Interviewer: The target is a TfoX N-terminal domain-containing protein, with this sequence: MHSDPGLVARVRDHIGRTRGVSEKVMFGGVAFFLDGNIVAGVWHEDLIARLGPAAADALDEPHVRPFDITGRPMTNWVMVDPDGIDTQRQLADWLGRALAFVGTLPAKPLKPRRS

The starting minibinder is: SEEAQDLIEKLYLMVAFAMGPNNKKLKEKMLKVLKDELKETDDPEVRKDVKKLIKVLKKHIKREEENQ

The two are predicted to dock like this:
């Protein structure tokens, strides 16, 4: 597992009891969903946050960089390094922004294919 | 479309996770997911991005083996 378990636990503590939030392990990383839409993830000690259109302005804030691990920057997403989420207030603020955006999206229940 | 964009973004996150320090079997499993998605979709935007992700992940696997 390459998602830092301490950061995963901190994210879970902040949003894990929010109605509609679920947590999944996906290919060695941890992602959080709101009503079936990804809202956040943990990459090593960094937070991945889905901010939607607000991501462009957030990239001008300290400790924020593009989510571009695969070589293509993901518009609407950011990564926040540990200095940007050091305090619980900083982390709660980033998670709150992500929840606010994702909460505007239609709910998408995750249904596995069944034969 | 919105559904296509959501699928694409999910796949990019999954590949980013798979490119972390995982064993080769997990990376090959992600590669199979991408190949299966390519068989399931006719959407040209999704197909373009899935083909790109396959290439990126194959290159990553090869580089990791060469650096071992």

Designer: Every structure and binding effect discussed here is a computed prediction, and none has been measured.

Interviewer: What do the binder changes E2V and M19K do in the first round?

Designer: They are expected to reduce affinity, so the starting design remains the parent. Position 2 hardly reaches the target either way. M19, on the first helix, rests against target T70, whereas lysine hydrogen bonds to the backbone of target I69. That bond may be a poor exchange for nonpolar contact.

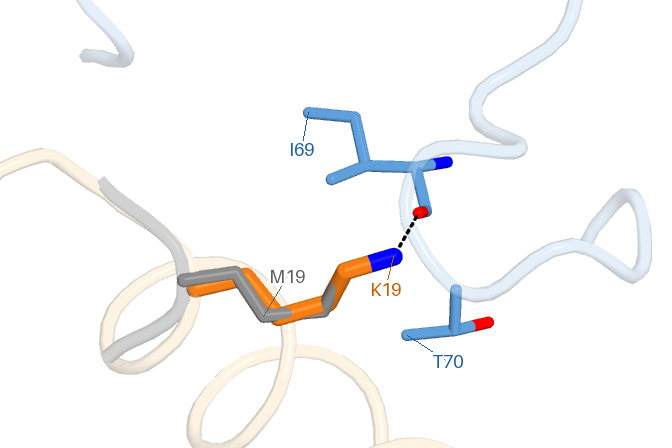
M19K beside target I69 and T70, with the old side chain gray, the new one orange and target residues blue. The close-ups each come from a single predicted structure, whose polar contacts are dashed; some don't hold up in repeat predictions, and the text doesn't count them.

Interviewer: How about D49E and K52Y, on the third helix?

Designer: This pair scores above the parent and is carried forward. Glutamate preserves the salt bridge to target R72. K52 has no lasting contact, but tyrosine lies against R72 and hydrogen bonds to the target backbone at T70. Aromatic rings pair well with arginine's flat charged group, so tyrosine plausibly helps, though the changes arrive together.

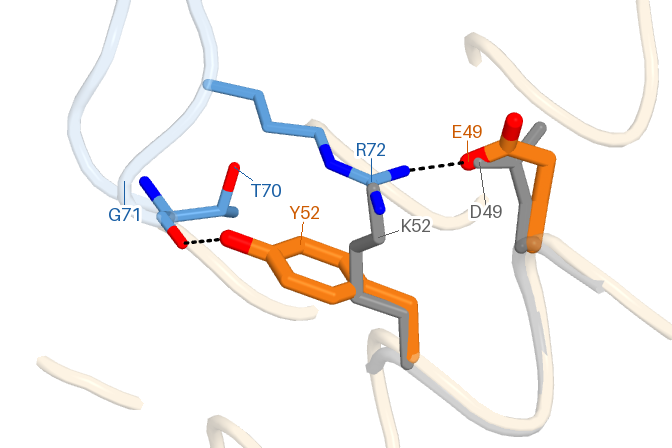
K52Y and D49E with target T70, G71 and R72.

Interviewer: What if Y52K restores the lysine, alongside M30L?

Designer: Affinity is expected to fall, and the parent stays. Leucine, on the second helix, still meets target F27, but lysine gives up both of tyrosine's interactions. Binder M14 and L53 also lose touch with target M26 and T70, respectively. This supports a role for the ring, although M30L could contribute.

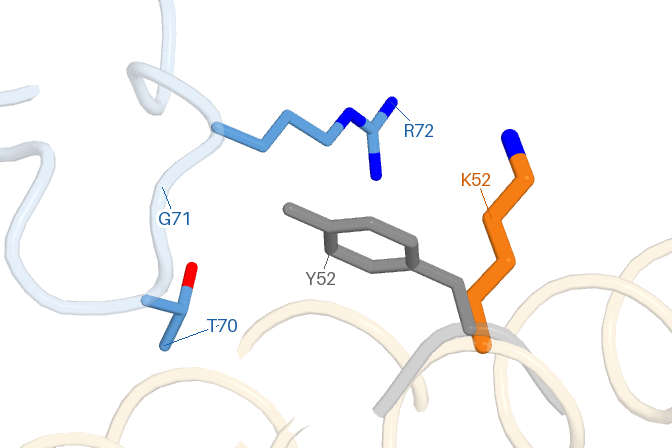
Y52K near target T70, G71 and R72.

Interviewer: And F17W with V56L?

Designer: That scores below the parent. F17 lies across the target's M26 to A31 stretch and W43. Tryptophan keeps most of this and hydrogen bonds to the backbone of target V42, but loses F27 and the backbone bond to target H2. Leucine meets target T70 as valine does. The larger ring may shift the helix unfavorably.

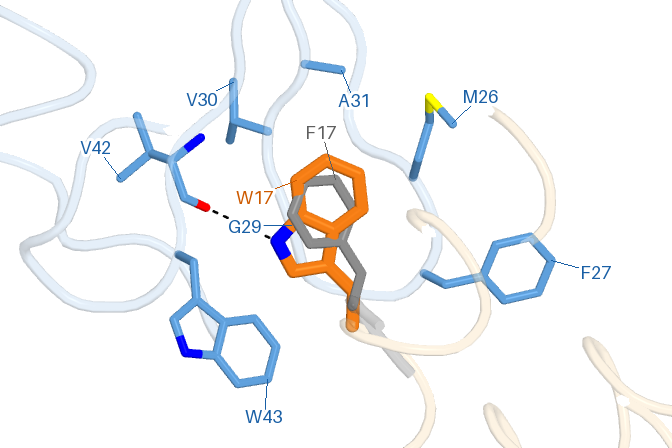
F17W among target M26, G29, V42, W43 and their neighbors.

Interviewer: What happens with F17L and E49G?

Designer: They are expected to reduce affinity. Leucine keeps the backbone bond to target H2, but of the ring's nonpolar partners only G29 remains. Glycine removes the salt bridge to target R72 and tends to destabilize helices. Either change could be responsible.

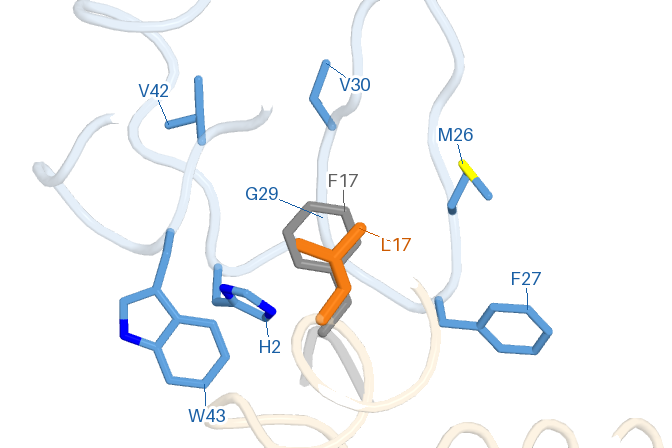
F17L with target H2, G29, W43 and nearby residues.

Interviewer: Where do L13F and F17M lead?

Designer: To a design that scores above the parent and replaces it. On the first helix, L13 touches target I38 and F67. Phenylalanine adds A31, G41, I48 and W77, reaching into a hydrophobic pocket on the target's strands. Methionine, like leucine at 17, keeps only G29 and the H2 backbone bond. I infer that filling the pocket outweighs the contacts surrendered at 17.

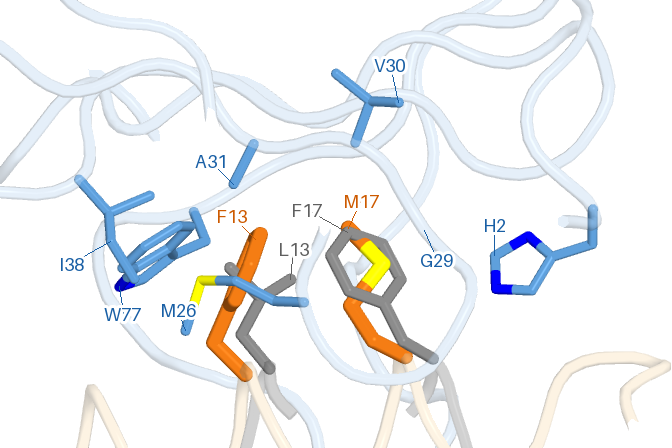
L13F and F17M with target H2, G29, A31, I38 and W77 among those drawn.

Interviewer: Next come M14F and L53N.

Designer: These are expected to reduce affinity. Phenylalanine retains methionine's target partners, M26 and F27, and adds I38. Asparagine, however, drops leucine's contact with target T70, and binder Y12 exchanges its hydrogen bond to target R72 for one to the F67 backbone. Losses along that loop may outweigh the extra contact.

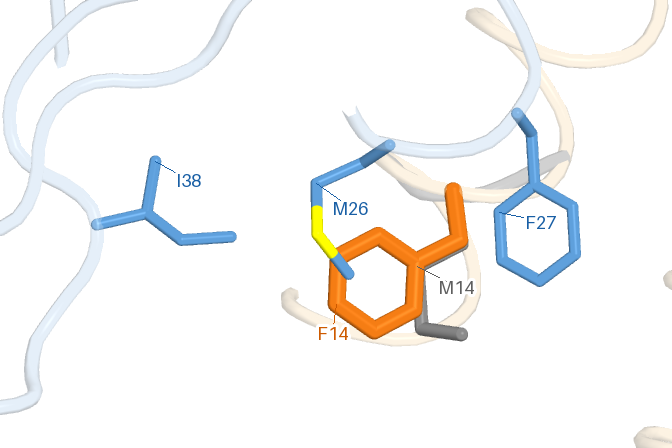
M14F against target M26, F27 and I38.

Interviewer: How do F13N and L26A compare with the parent?

Designer: They score far below it. Asparagine reaches only I38 and F67 in the target pocket, putting a small polar group in greasy surroundings, which is the likelier cost. On the second helix, alanine contacts target F27, which leucine only grazes in this parent.

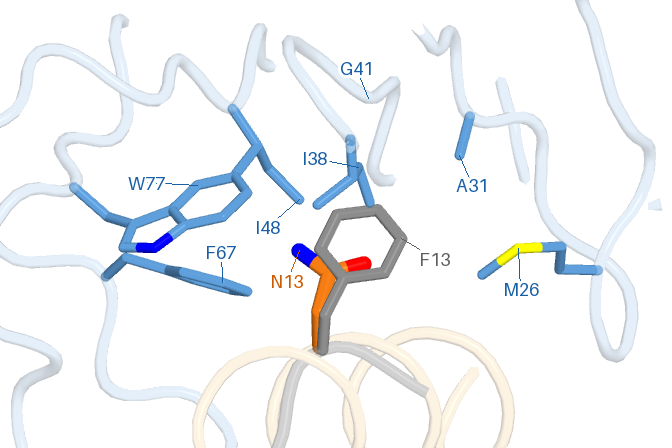
F13N in the target pocket that includes A31, I38, F67 and W77.

Interviewer: What about A16L and P21D?

Designer: A large drop in affinity is expected. Leucine meets the same target residues as alanine, F67 and I69, while binder V15 loses its contact with target T70 and Y52 its hydrogen bond there. Perhaps the extra bulk displaces that loop. Aspartate, in the binder's loop, also trades contact with target H44 for a backbone bond to target M1, so the cause is uncertain.

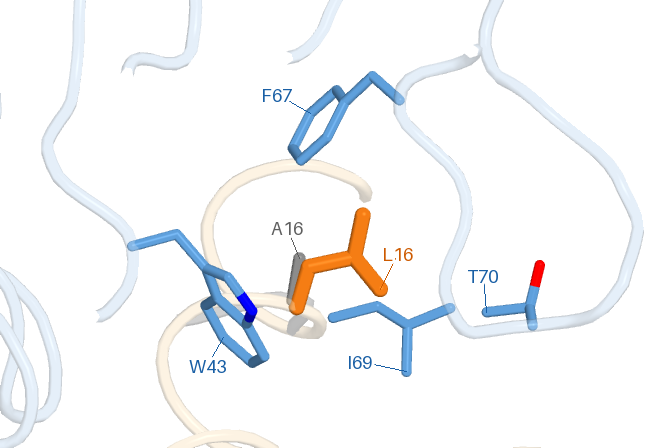
A16L near target W43, F67, I69 and T70.

Interviewer: And E9Y together with F13I?

Designer: The result scores far below the parent. Tyrosine stays against target M74 but forfeits glutamate's bonds to target R50 and W77. Isoleucine picks up M74 while losing target A31, G41 and I48. It is hydrophobic, yet probably too short to fill the pocket as the ring does.

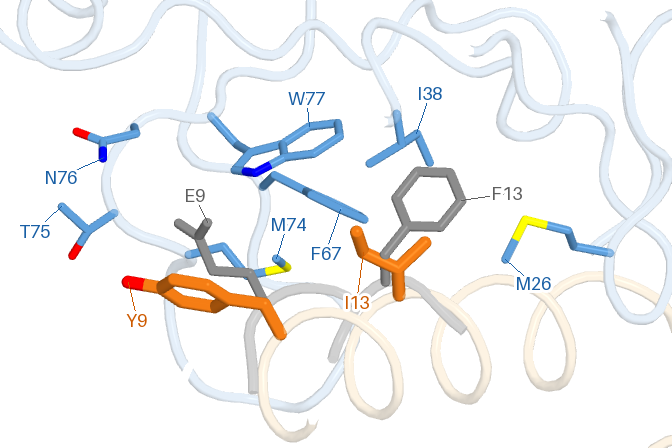
F13I and E9Y with target I38, F67, M74, W77 and their neighbors.

Interviewer: What do K10S and M30W bring?

Designer: They are expected to reduce affinity sharply. Position 10 only brushes the target with either residue. Tryptophan contacts target F27 as methionine does, while binder K29 loses that contact and V15 leaves target T70. Crowding is possible, but the contacts do not explain so large a drop.

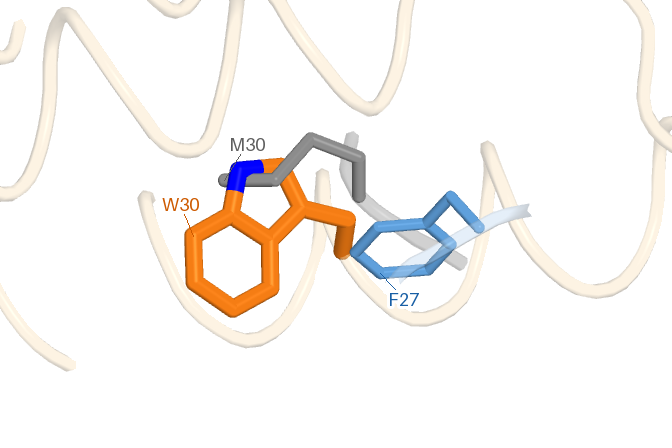
M30W beside target F27.

Interviewer: How does P21S fare with E28Y?

Designer: The pair is expected to enhance affinity and becomes the parent. Serine gives up proline's close contacts with target H2 and H44, and position 28 has no stable target partner before or after. Nearby, binder G20 gains a backbone hydrogen bond to H44 and L26 settles against target F27, though N22 loses its bond to F27. Removing the rigid proline may let the loop sit better.

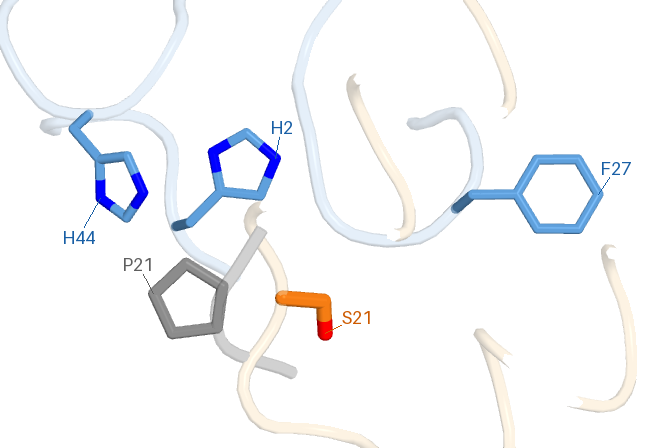
P21S near target H2, F27 and H44.

Interviewer: Then G20H and K29V?

Designer: They score far below the parent. Histidine, at the end of the first helix, touches target H2 and W43, but the backbone bond to H44 disappears and binder M19 loses target I69. Valine keeps lysine's contact with target F27. Glycine may allow a backbone shape that histidine resists.

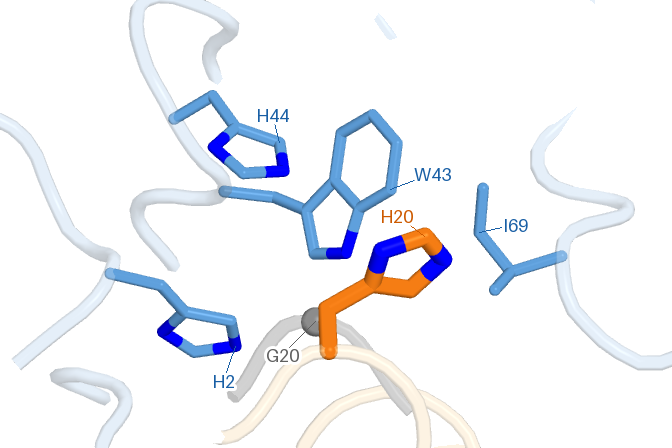
G20H with target H2, W43, H44 and I69.

Interviewer: What is the effect of Y12F and A18K?

Designer: Expected affinity falls steeply. Phenylalanine still lies against target T70 and M74, but lacks the hydroxyl to bond with R72. Lysine reaches target F27, which alanine scarcely touches, while binder K29 loses F27, M14 loses target M26 and G20 loses its H44 bond. Both the missing hydroxyl and crowding by lysine could matter.

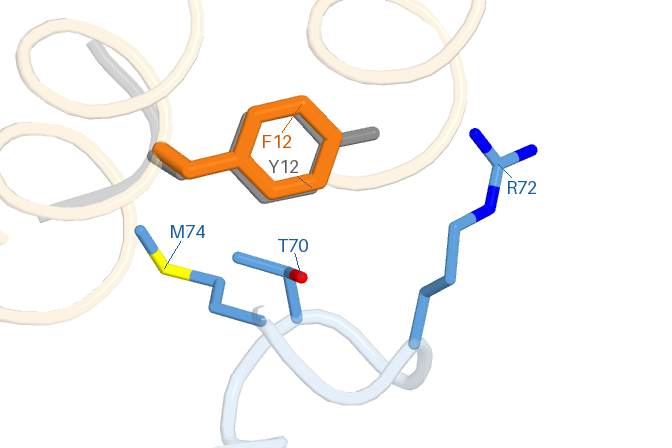
Y12F among target T70, R72 and M74.

Interviewer: And the acidic changes Y12D and M17E?

Designer: Together they score below the parent. Aspartate stays near target T70 and M74, hydrogen bonding to T70 instead of R72. Glutamate keeps methionine's contacts and adds a bond to target H2, but G20's bond to target H44 goes. The new bonds may not repay the cost of moving charges out of water.

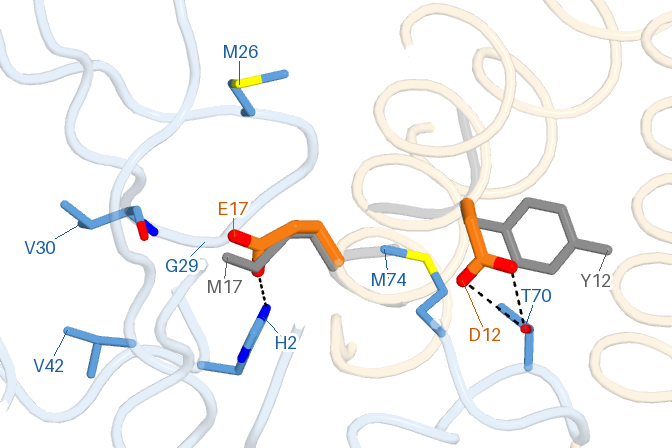
M17E and Y12D with target H2, G29, T70, M74 and nearby residues.

Interviewer: How about E9R with Y52W?

Designer: It scores about level with the parent, which stays. Arginine replaces the salt bridge to target R50 with a like charge, and binder D6 loses its bridge there too. Tryptophan lies against target T70 and R72 without tyrosine's hydrogen bond. Either the larger ring compensates or those bridges matter little.

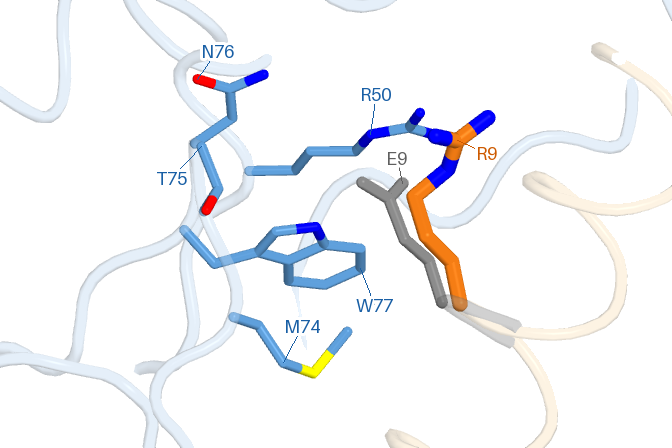
E9R near target R50, M74 and W77.

Interviewer: What do K10Y and M17F do?

Designer: Affinity is expected to be essentially unchanged, so neither is kept. Tyrosine contacts target M26, F33 and I38, where lysine makes only glancing contact. Phenylalanine adds target H2, M26, V30 and W43 to methionine's G29. The contacts do not explain why this broader coverage brings no gain.

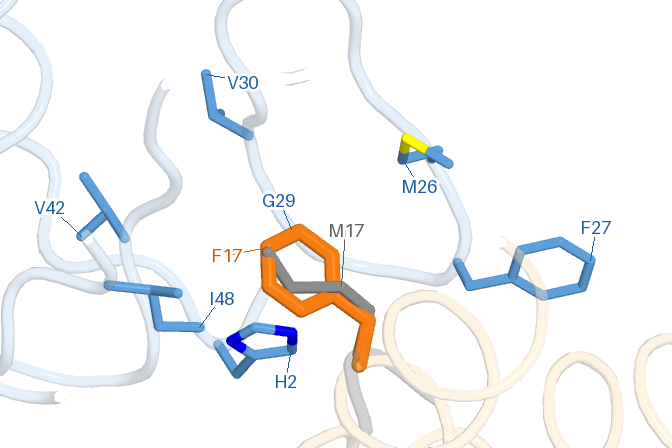
M17F with target H2, M26, G29, V30 and their neighbors.

Interviewer: Which design comes out best overall?

Designer: The one carrying L13F, F17M, P21S, E28Y, D49E and K52Y. It scores far above the start, with a confidently predicted interface, and its sequence is: SEEAQDLIEKLYFMVAMAMGSNNKKLKYKMLKVLKDELKETDDPEVRKEVKYLIKVLKKHIKREEENQ

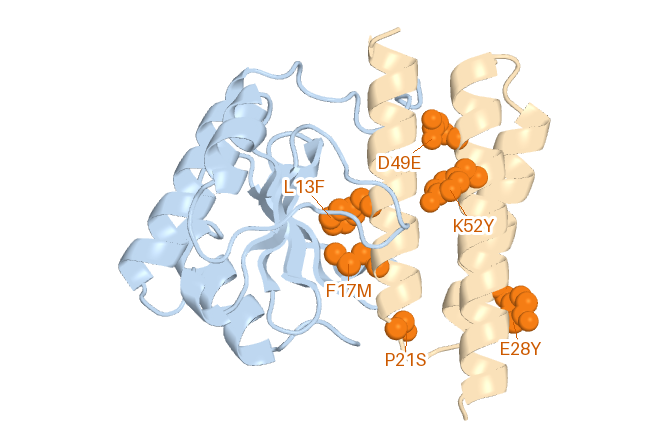
The final complex, with the target pale blue, the binder pale orange and side chains that differ from the start as orange spheres.

Interviewer: So what does this target want from a binder?

Designer: The predictions favor phenylalanine at binder position 13, filling the pocket formed by target A31, I38, I48, F67 and W77. Beside it, methionine or phenylalanine appears to suit position 17, and nonpolar M14 and M30 meet target F27.

Along the target's I69 to R72 loop, they favor tyrosine at 12, an aromatic ring at 52, an acid at 49, and nonpolar side chains at 15, 19, 53 and 56. Small residues at 16 and 20, with serine at 21, seem to let the binder sit close. Binder D6 and E9 form salt bridges with target R50, though these may be dispensable.

The predictions argue against smaller or polar residues at 13, losing tyrosine at 12, and added bulk at 16, 18, 20 or 30. Because every round pairs two changes, each preference for a single position remains an inference.